# Recognising a nonpolar surface and a strand edge on GvpU

A binder at this site on GvpU, a gas vesicle accessory protein from Hyalangium, faced two kinds of chemistry. A largely nonpolar helical surface offered side chains to bury, while an adjacent strand offered backbone groups for hydrogen bonding. An 84-residue minibinder was modelled across both.

Target sequence: MADKAATGQQQSADEIHRLWQRGSTQDRFLQTLSNLLEQMYPNSKLGVPVTLSTGGMLVSGQLISAQWYFEQVGQQLTQAPAPAPAFAKITERFGKAIKSALDASNNGENQNYDPNFVHLMDAKFYTPGQQPIPSQQGGILWRGRISAVDGLTIGGLTSGM

Starting binder sequence: MIVLVFLNETPDDTVLLSYRIRADDEPDRDLYRLSLGVRPEGVTEEEIRIFARRFLEIFLEFFGPPDATYRITITYRDNPNRRR

Predicted complex (target, then binder):
Amino acid sequence: MADKAATGQQQSADEIHRLWQRGSTQDRFLQTLSNLLEQMYPNSKLGVPVTLSTGGMLVSGQLISAQWYFEQVGQQLTQAPAPAPAFAKITERFGKAIKSALDASNNGENQNYDPNFVHLMDAKFYTPGQQPIPSQQGGILWRGRISAVDGLTIGGLTSGM
Amino acid sequence: MIVLVFLNETPDDTVLLSYRIRADDEPDRDLYRLSLGVRPEGVTEEEIRIFARRFLEIFLEFFGPPDATYRITITYRDNPNRRR
């Protein structure tokens, strides 16, 4: 009995310590969900509806992998006139860098990839008393630091008008 | 605890994941319900099922009661990939 309790307490204390250090400045649930989407890319391109509180505004959109985000940015840039193709190569490099970081983390037994950014597609910004931005069309691609998110809910906002 | 998961096609090309969480002694009454419509692009039924389970496990890790055990049942209804 004492051995089981002591072993369980030691393992639980180590886990709590790691959680406190990692979660004290960033939403660990959002990091874990973002990591799941990153691990499943490209076999599973999924958007998960979320609403985030950041910078005094609400941002509502579809949470996606960073790799898929940069693929879409690159696609938008290659469809534009000549200066945009150079930017498309830069976004492709970011996608490769993210994949390399993810692969390195997966090969390390003690660490997982810990994203510092959230990536949304179809994102709209909501400010009290105002229409969302963009107001008439689909949302935009957006990325932001997870440490700048003050609140999170699963699900998107609708203007409900 | 019991968790029923339903995967449903919607008219707007999303797959609705519906989670119903129930107590073992009240199998007909939902304690919690969660729904989200994920937007797949080229995703198989198996991959959606994997995501649905992994999302639930993450959700329960952060928001579920400590020390609870779960029996999870996943049921497919009108899955768009099954029509093809």

All structures and binding outcomes here came from prediction, not measurement.

Initially, the binder's first helix laid F51, R54, F55, I58, F62 and F63 against the target helix running through R28 to M40. Binder R39, in the third strand, and E41, in the following loop, made backbone hydrogen bonds with target G47 and K45, respectively. Each candidate was made from the current lead, at first the starting design, and compared with it.

## 1. F63D

Replacing binder F63 with aspartate was predicted to diminish binding sharply. The phenyl ring had rested against target F29, and without it no reliable binding arrangement emerged. A short, charged side chain probably made a poor partner for that aromatic surface.

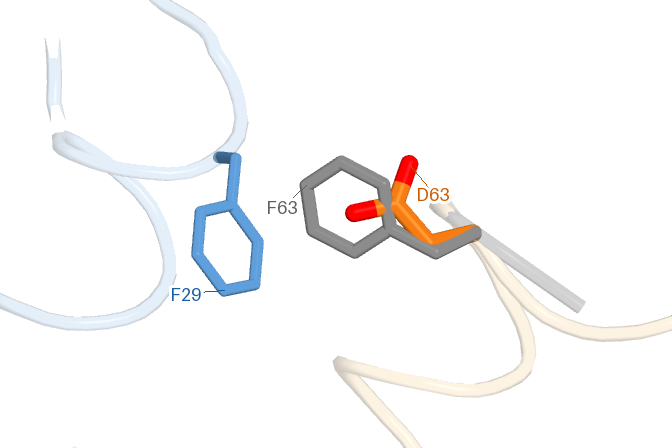
F63D beside target F29, with the old side chain in gray, the new one in orange and the target residue in blue. Dashes in these pictures mark polar contacts in a single prediction; the text counts only contacts that most of the models share.

## 2. E61M

With E61M in the binder's first helix, the modelled interface deteriorated severely. E61 had made no consistent target contact, yet the methionine variant could not be placed with confidence. The contacts did not explain this loss.

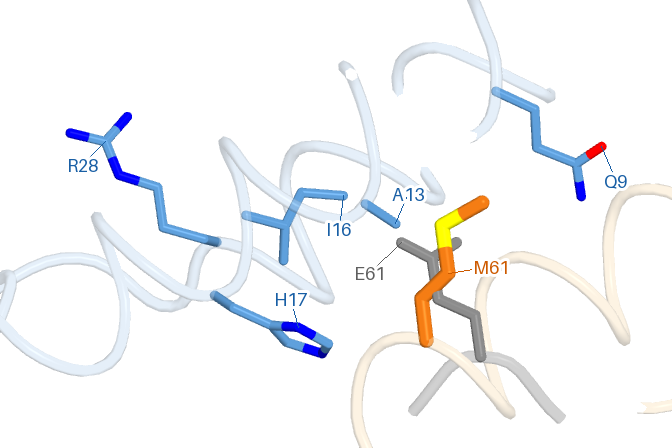
E61M with target Q9, A13, I16, H17 and R28.

## 3. E57L

The E57L candidate, altered in the same helix, came out behind in the prediction. Neither side chain engaged the target steadily, but the binder shifted and its L36 lost contact with target P49, suggesting an indirect cost.

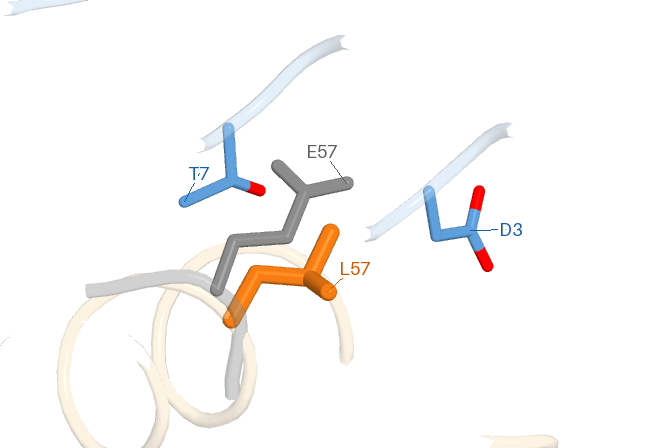
E57L with target D3 and T7.

## 4. F51V

Predicted binding was greatly reduced by F51V. From the binder helix, F51 had touched target L36, L37, M40, L46 and V48, bridging helix and strand. The variant had no dependable placement, presumably because valine, although nonpolar, was too small to fill that junction.

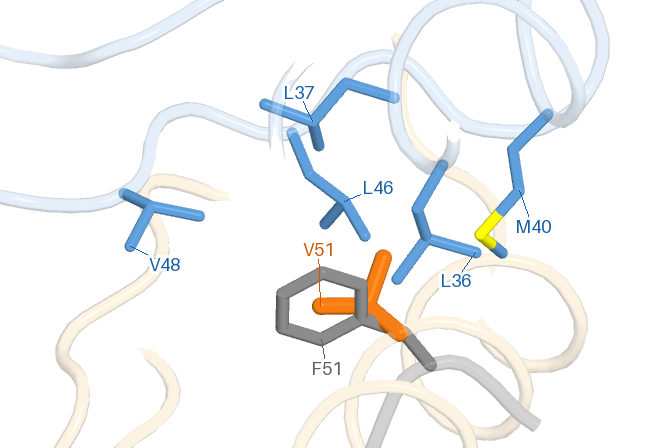
F51V laid onto the lead's pose, among target L36, L37, M40, L46 and V48.

## 5. F51K, E61W, F62W and F63W

Combining F51K, E61W, F62W and F63W in the binder helix left the candidate far behind in the prediction, with no well-defined complex. Lysine brought charge to F51's nonpolar site, while tryptophans enlarged the noncontacting position 61 and the rings beside target F29. Charge burial or crowding was plausible, but no replacement could be singled out.

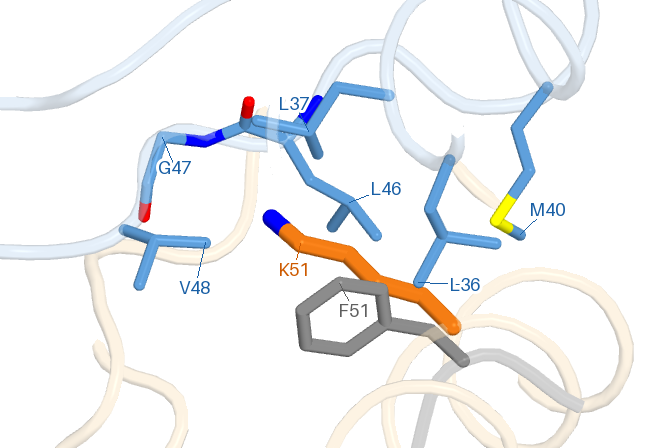
F51K superimposed on the lead's pose, with target L36, L37, M40 and L46 to V48.

## 6. R54W

The helix replacement R54W was predicted to diminish binding greatly. Binder R54 had lain against target L36, whereas the tryptophan variant found no convincing position. A broad, rigid ring may have fitted less readily than arginine's flexible chain.

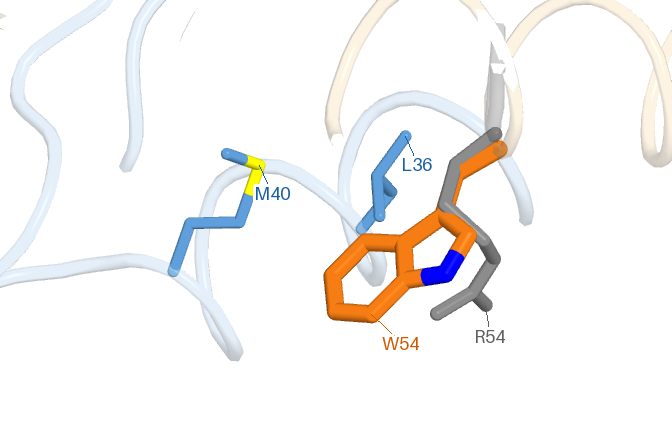
R54W beside target L36 and M40.

## 7. L36I, R54V, F55Y and F63I

The modelled interface deteriorated badly under the binder replacements L36I, R54V, F55Y and F63I. The original residues had met target P49, L36, L33 and F29, respectively; afterwards the binding geometry was uncertain. Branching near the backbone or the added hydroxyl could have disturbed packing, but their effects were not separated.

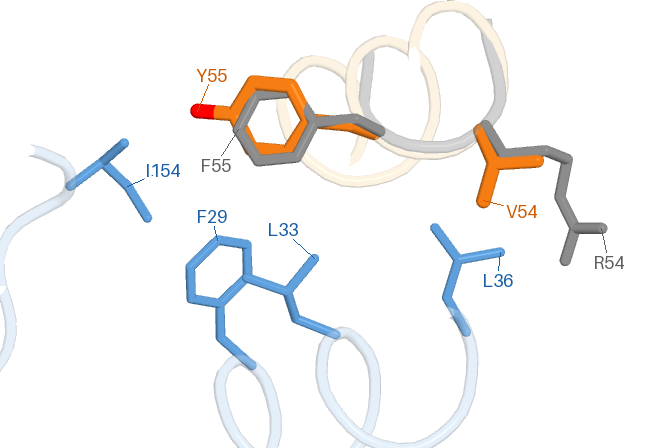
F55Y and R54V laid onto the lead's pose, with target F29, L33, L36 and I154.

## 8. L36F

In the binder's third strand, L36F was predicted to boost binding. Leucine had touched target P49, and phenylalanine kept that contact while reaching V48 and I154. The longer side chain apparently covered more of this nonpolar patch. This candidate became the current lead.

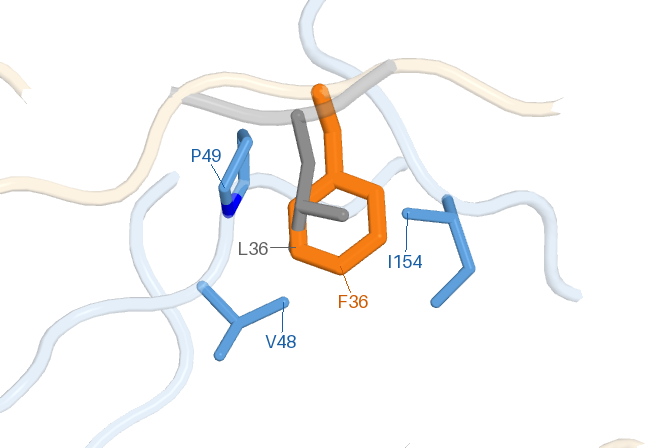
L36F with target V48, P49 and I154.

## 9. F59W

Predicted binding was essentially unchanged by F59W in the binder helix. Phenylalanine had only grazed target F29, whereas tryptophan packed against it. The fuller contact brought no evident advantage, and F59 was retained.

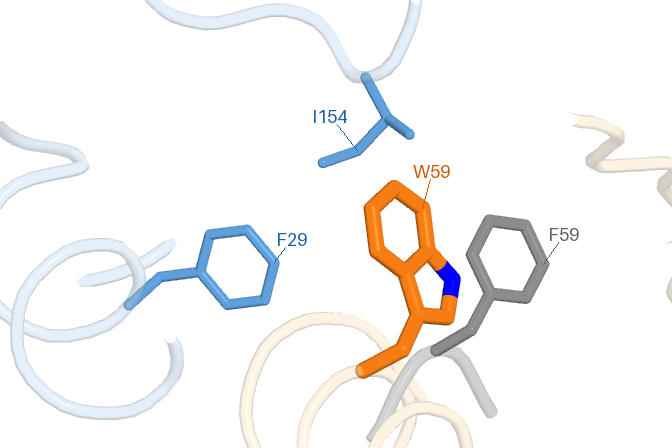
F59W with target F29 and I154.

## 10. L34H, E47Q, E57L and F63Y

With L34H, E47Q, E57L and F63Y together, the modelled interface improved, and all four entered the current lead. In the binder strand, L34 had scarcely reached target I154; histidine lay against it and hydrogen-bonded to its backbone. In the helix, E47 had skimmed target M40, N43 and S44; glutamine formed a hydrogen bond to the N43 backbone.

Binder Y63 kept the contact with target F29, L57 had no steady partner, and binder V38 gained packing against target L46. The new hydrogen bonds were a plausible source of the gain, though neither was isolated. E57L, unfavourable alone earlier, may simply have been carried along.

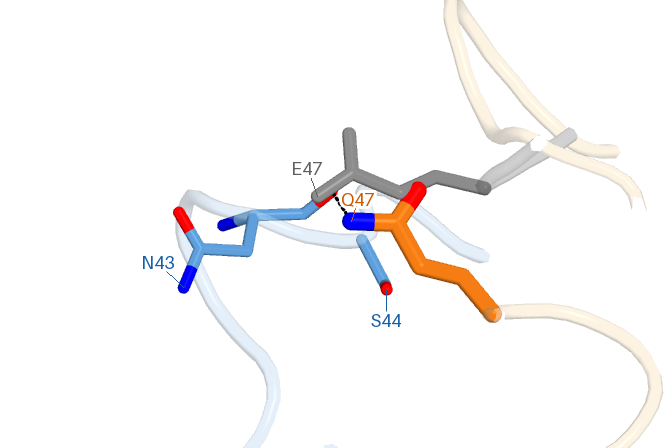
E47Q with target N43 and S44.

## 11. P40T

The P40T candidate came out ahead in the prediction and became the current lead. Both proline and threonine only brushed target K45 and L46, but binder R39 gained packing against target G47, as did binder Q47 against target S44. Removing proline's backbone constraint may have let the third strand settle more closely.

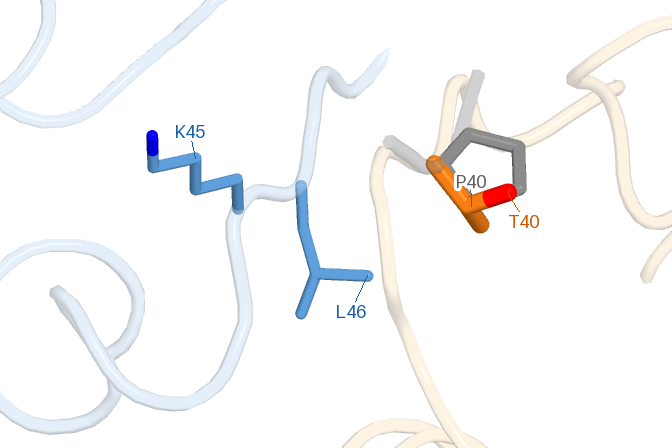
P40T beside target K45 and L46.

## 12. N8D, Y19F, A23P and E26D

Together, N8D, Y19F, A23P and E26D left predicted binding about the same and were not kept. These positions, in the binder's first two strands and loop regions, lacked persistent target contacts before and after, consistent with the neutral result.

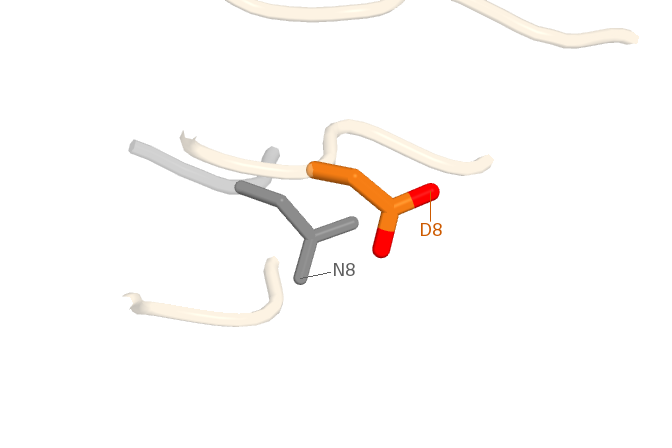
N8D, with no target residue near enough to be drawn.

## 13. Y63F

The reversal Y63F came out level in the prediction, so the lead kept tyrosine. Either ring rested on target F29. The hydroxyl thus appeared dispensable, making F63Y an unlikely source of candidate 10's gain.

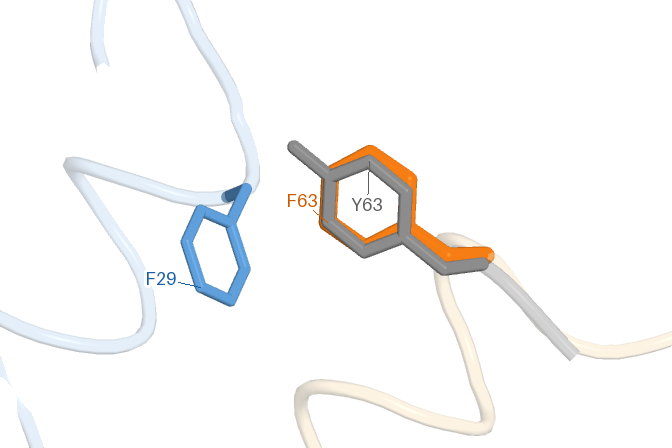
Y63F beside target F29.

## 14. F36M

Predicted binding was effectively unchanged by F36M. Methionine reached the same target residues, V48, P49 and I154, although binder V38 lost contact with target L46. Nonpolar reach, which the original leucine had less of, seemed to matter more here than aromaticity. F36 stayed.

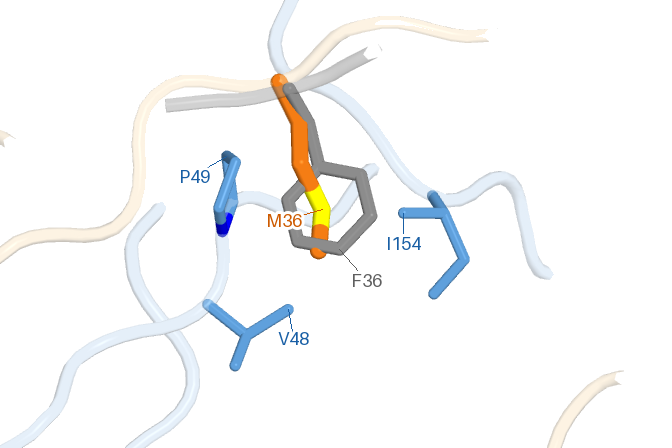
F36M with target V48, P49 and I154.

## 15. V38H, R39T, V43E and R54M

The set V38H, R39T, V43E and R54M was predicted to diminish binding severely, leaving no trustworthy pose. Binder V38 and V43 had both touched target L46, binder R39 had paired with target G47, and binder R54 had met target L36. Placing polar groups around L46 was a likely liability, but the other replacements could also have contributed.

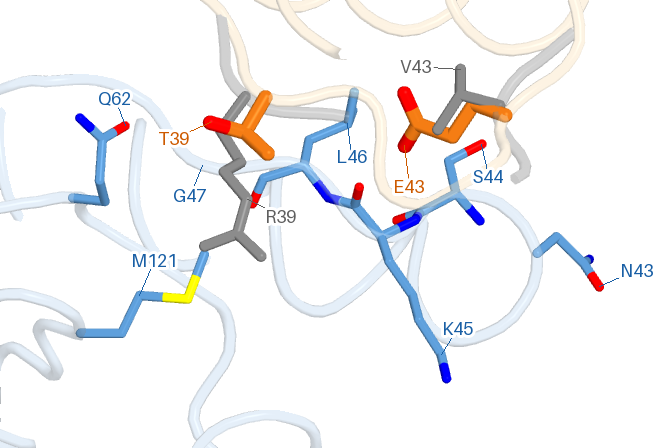
R39T and V43E laid onto the lead's pose, with target N43 to G47, Q62 and M121.

## 16. R39F

With R39F in the binder's third strand, the modelled interface fared about the same. The backbone hydrogen bond to target G47 survived, as did packing against G47 and M121. The ring also reached target W68, while binder F36 lost target V48. Gain and loss may have cancelled, and arginine was kept.

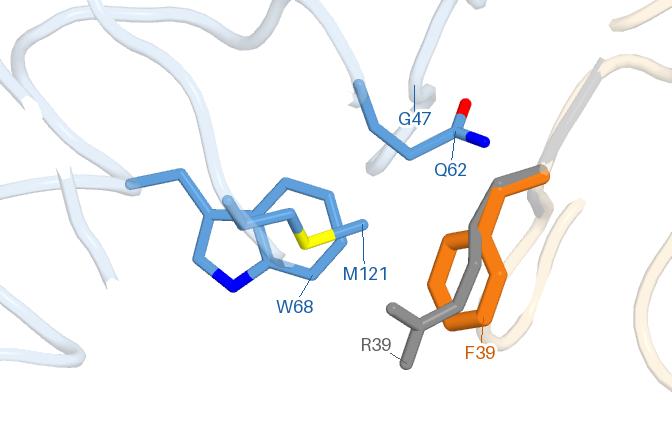
R39F with target G47, Q62, W68 and M121.

## 17. T40I, V43I, Q47E and R54H

Predicted binding was reduced by T40I, V43I, Q47E and R54H, and none was adopted. In the binder loop, I43 lost valine's contacts with target S44 and L46. Binder E47 still touched target S44 but lost the hydrogen bond to N43, plausibly because glutamate lacks glutamine's amide donor. Positions 40 and 54 kept their previous contacts. No single replacement could be assigned the decline.

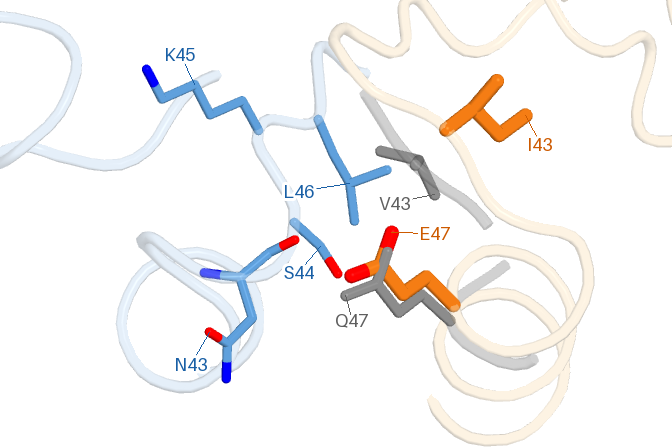
Q47E and V43I with target N43, S44, K45 and L46.

## What the predictions favoured at this site

Candidate 11 was the best design overall, with predicted binding greatly improved over the start. It carried L34H, L36F, P40T, E47Q, E57L and F63Y.

Final binder sequence: MIVLVFLNETPDDTVLLSYRIRADDEPDRDLYRHSFGVRTEGVTEEQIRIFARRFLLIFLEFYGPPDATYRITITYRDNPNRRR

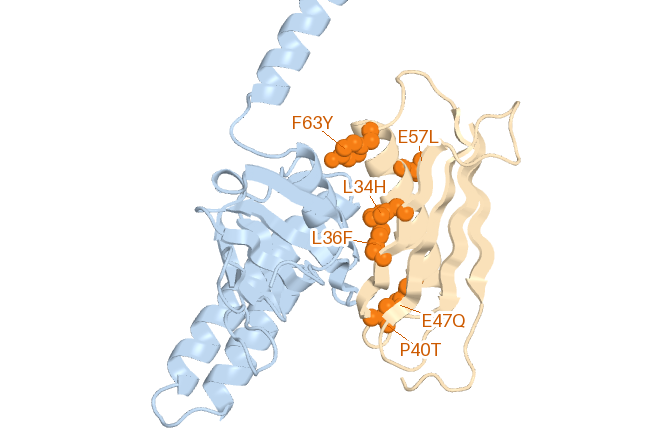
The final complex, with the target in pale blue, the binder in pale orange and side chains that differ from the start as orange spheres.

The predictions favoured a largely nonpolar face on the binder helix. F51 filled the junction between the target's helix and strand, F55, I58 and F62 covered the helical surface, and either phenylalanine or tyrosine at 63 suited target F29. Arginine remained the preferred residue at binder position 54.

Along the target strand, they favoured backbone pairing through binder residues 39 and 41, with arginine or phenylalanine acceptable at 39. Around that pairing, the preferred binder residues were valines at 38 and 43, threonine over proline at 40, and a long nonpolar side chain, phenylalanine or methionine, at 36. Binder H34 and Q47 added hydrogen bonds to the target backbone, although their support came only from combined replacements.

The predictions argued against shrinking binder F51 to valine, placing aspartate at 63 or tryptophan at 54 and, less certainly, putting polar groups beside target L46. Nonpolar replacements of binder E57 or E61, each made alone, also reduced predicted binding, so a position without a steady contact was not necessarily free to change.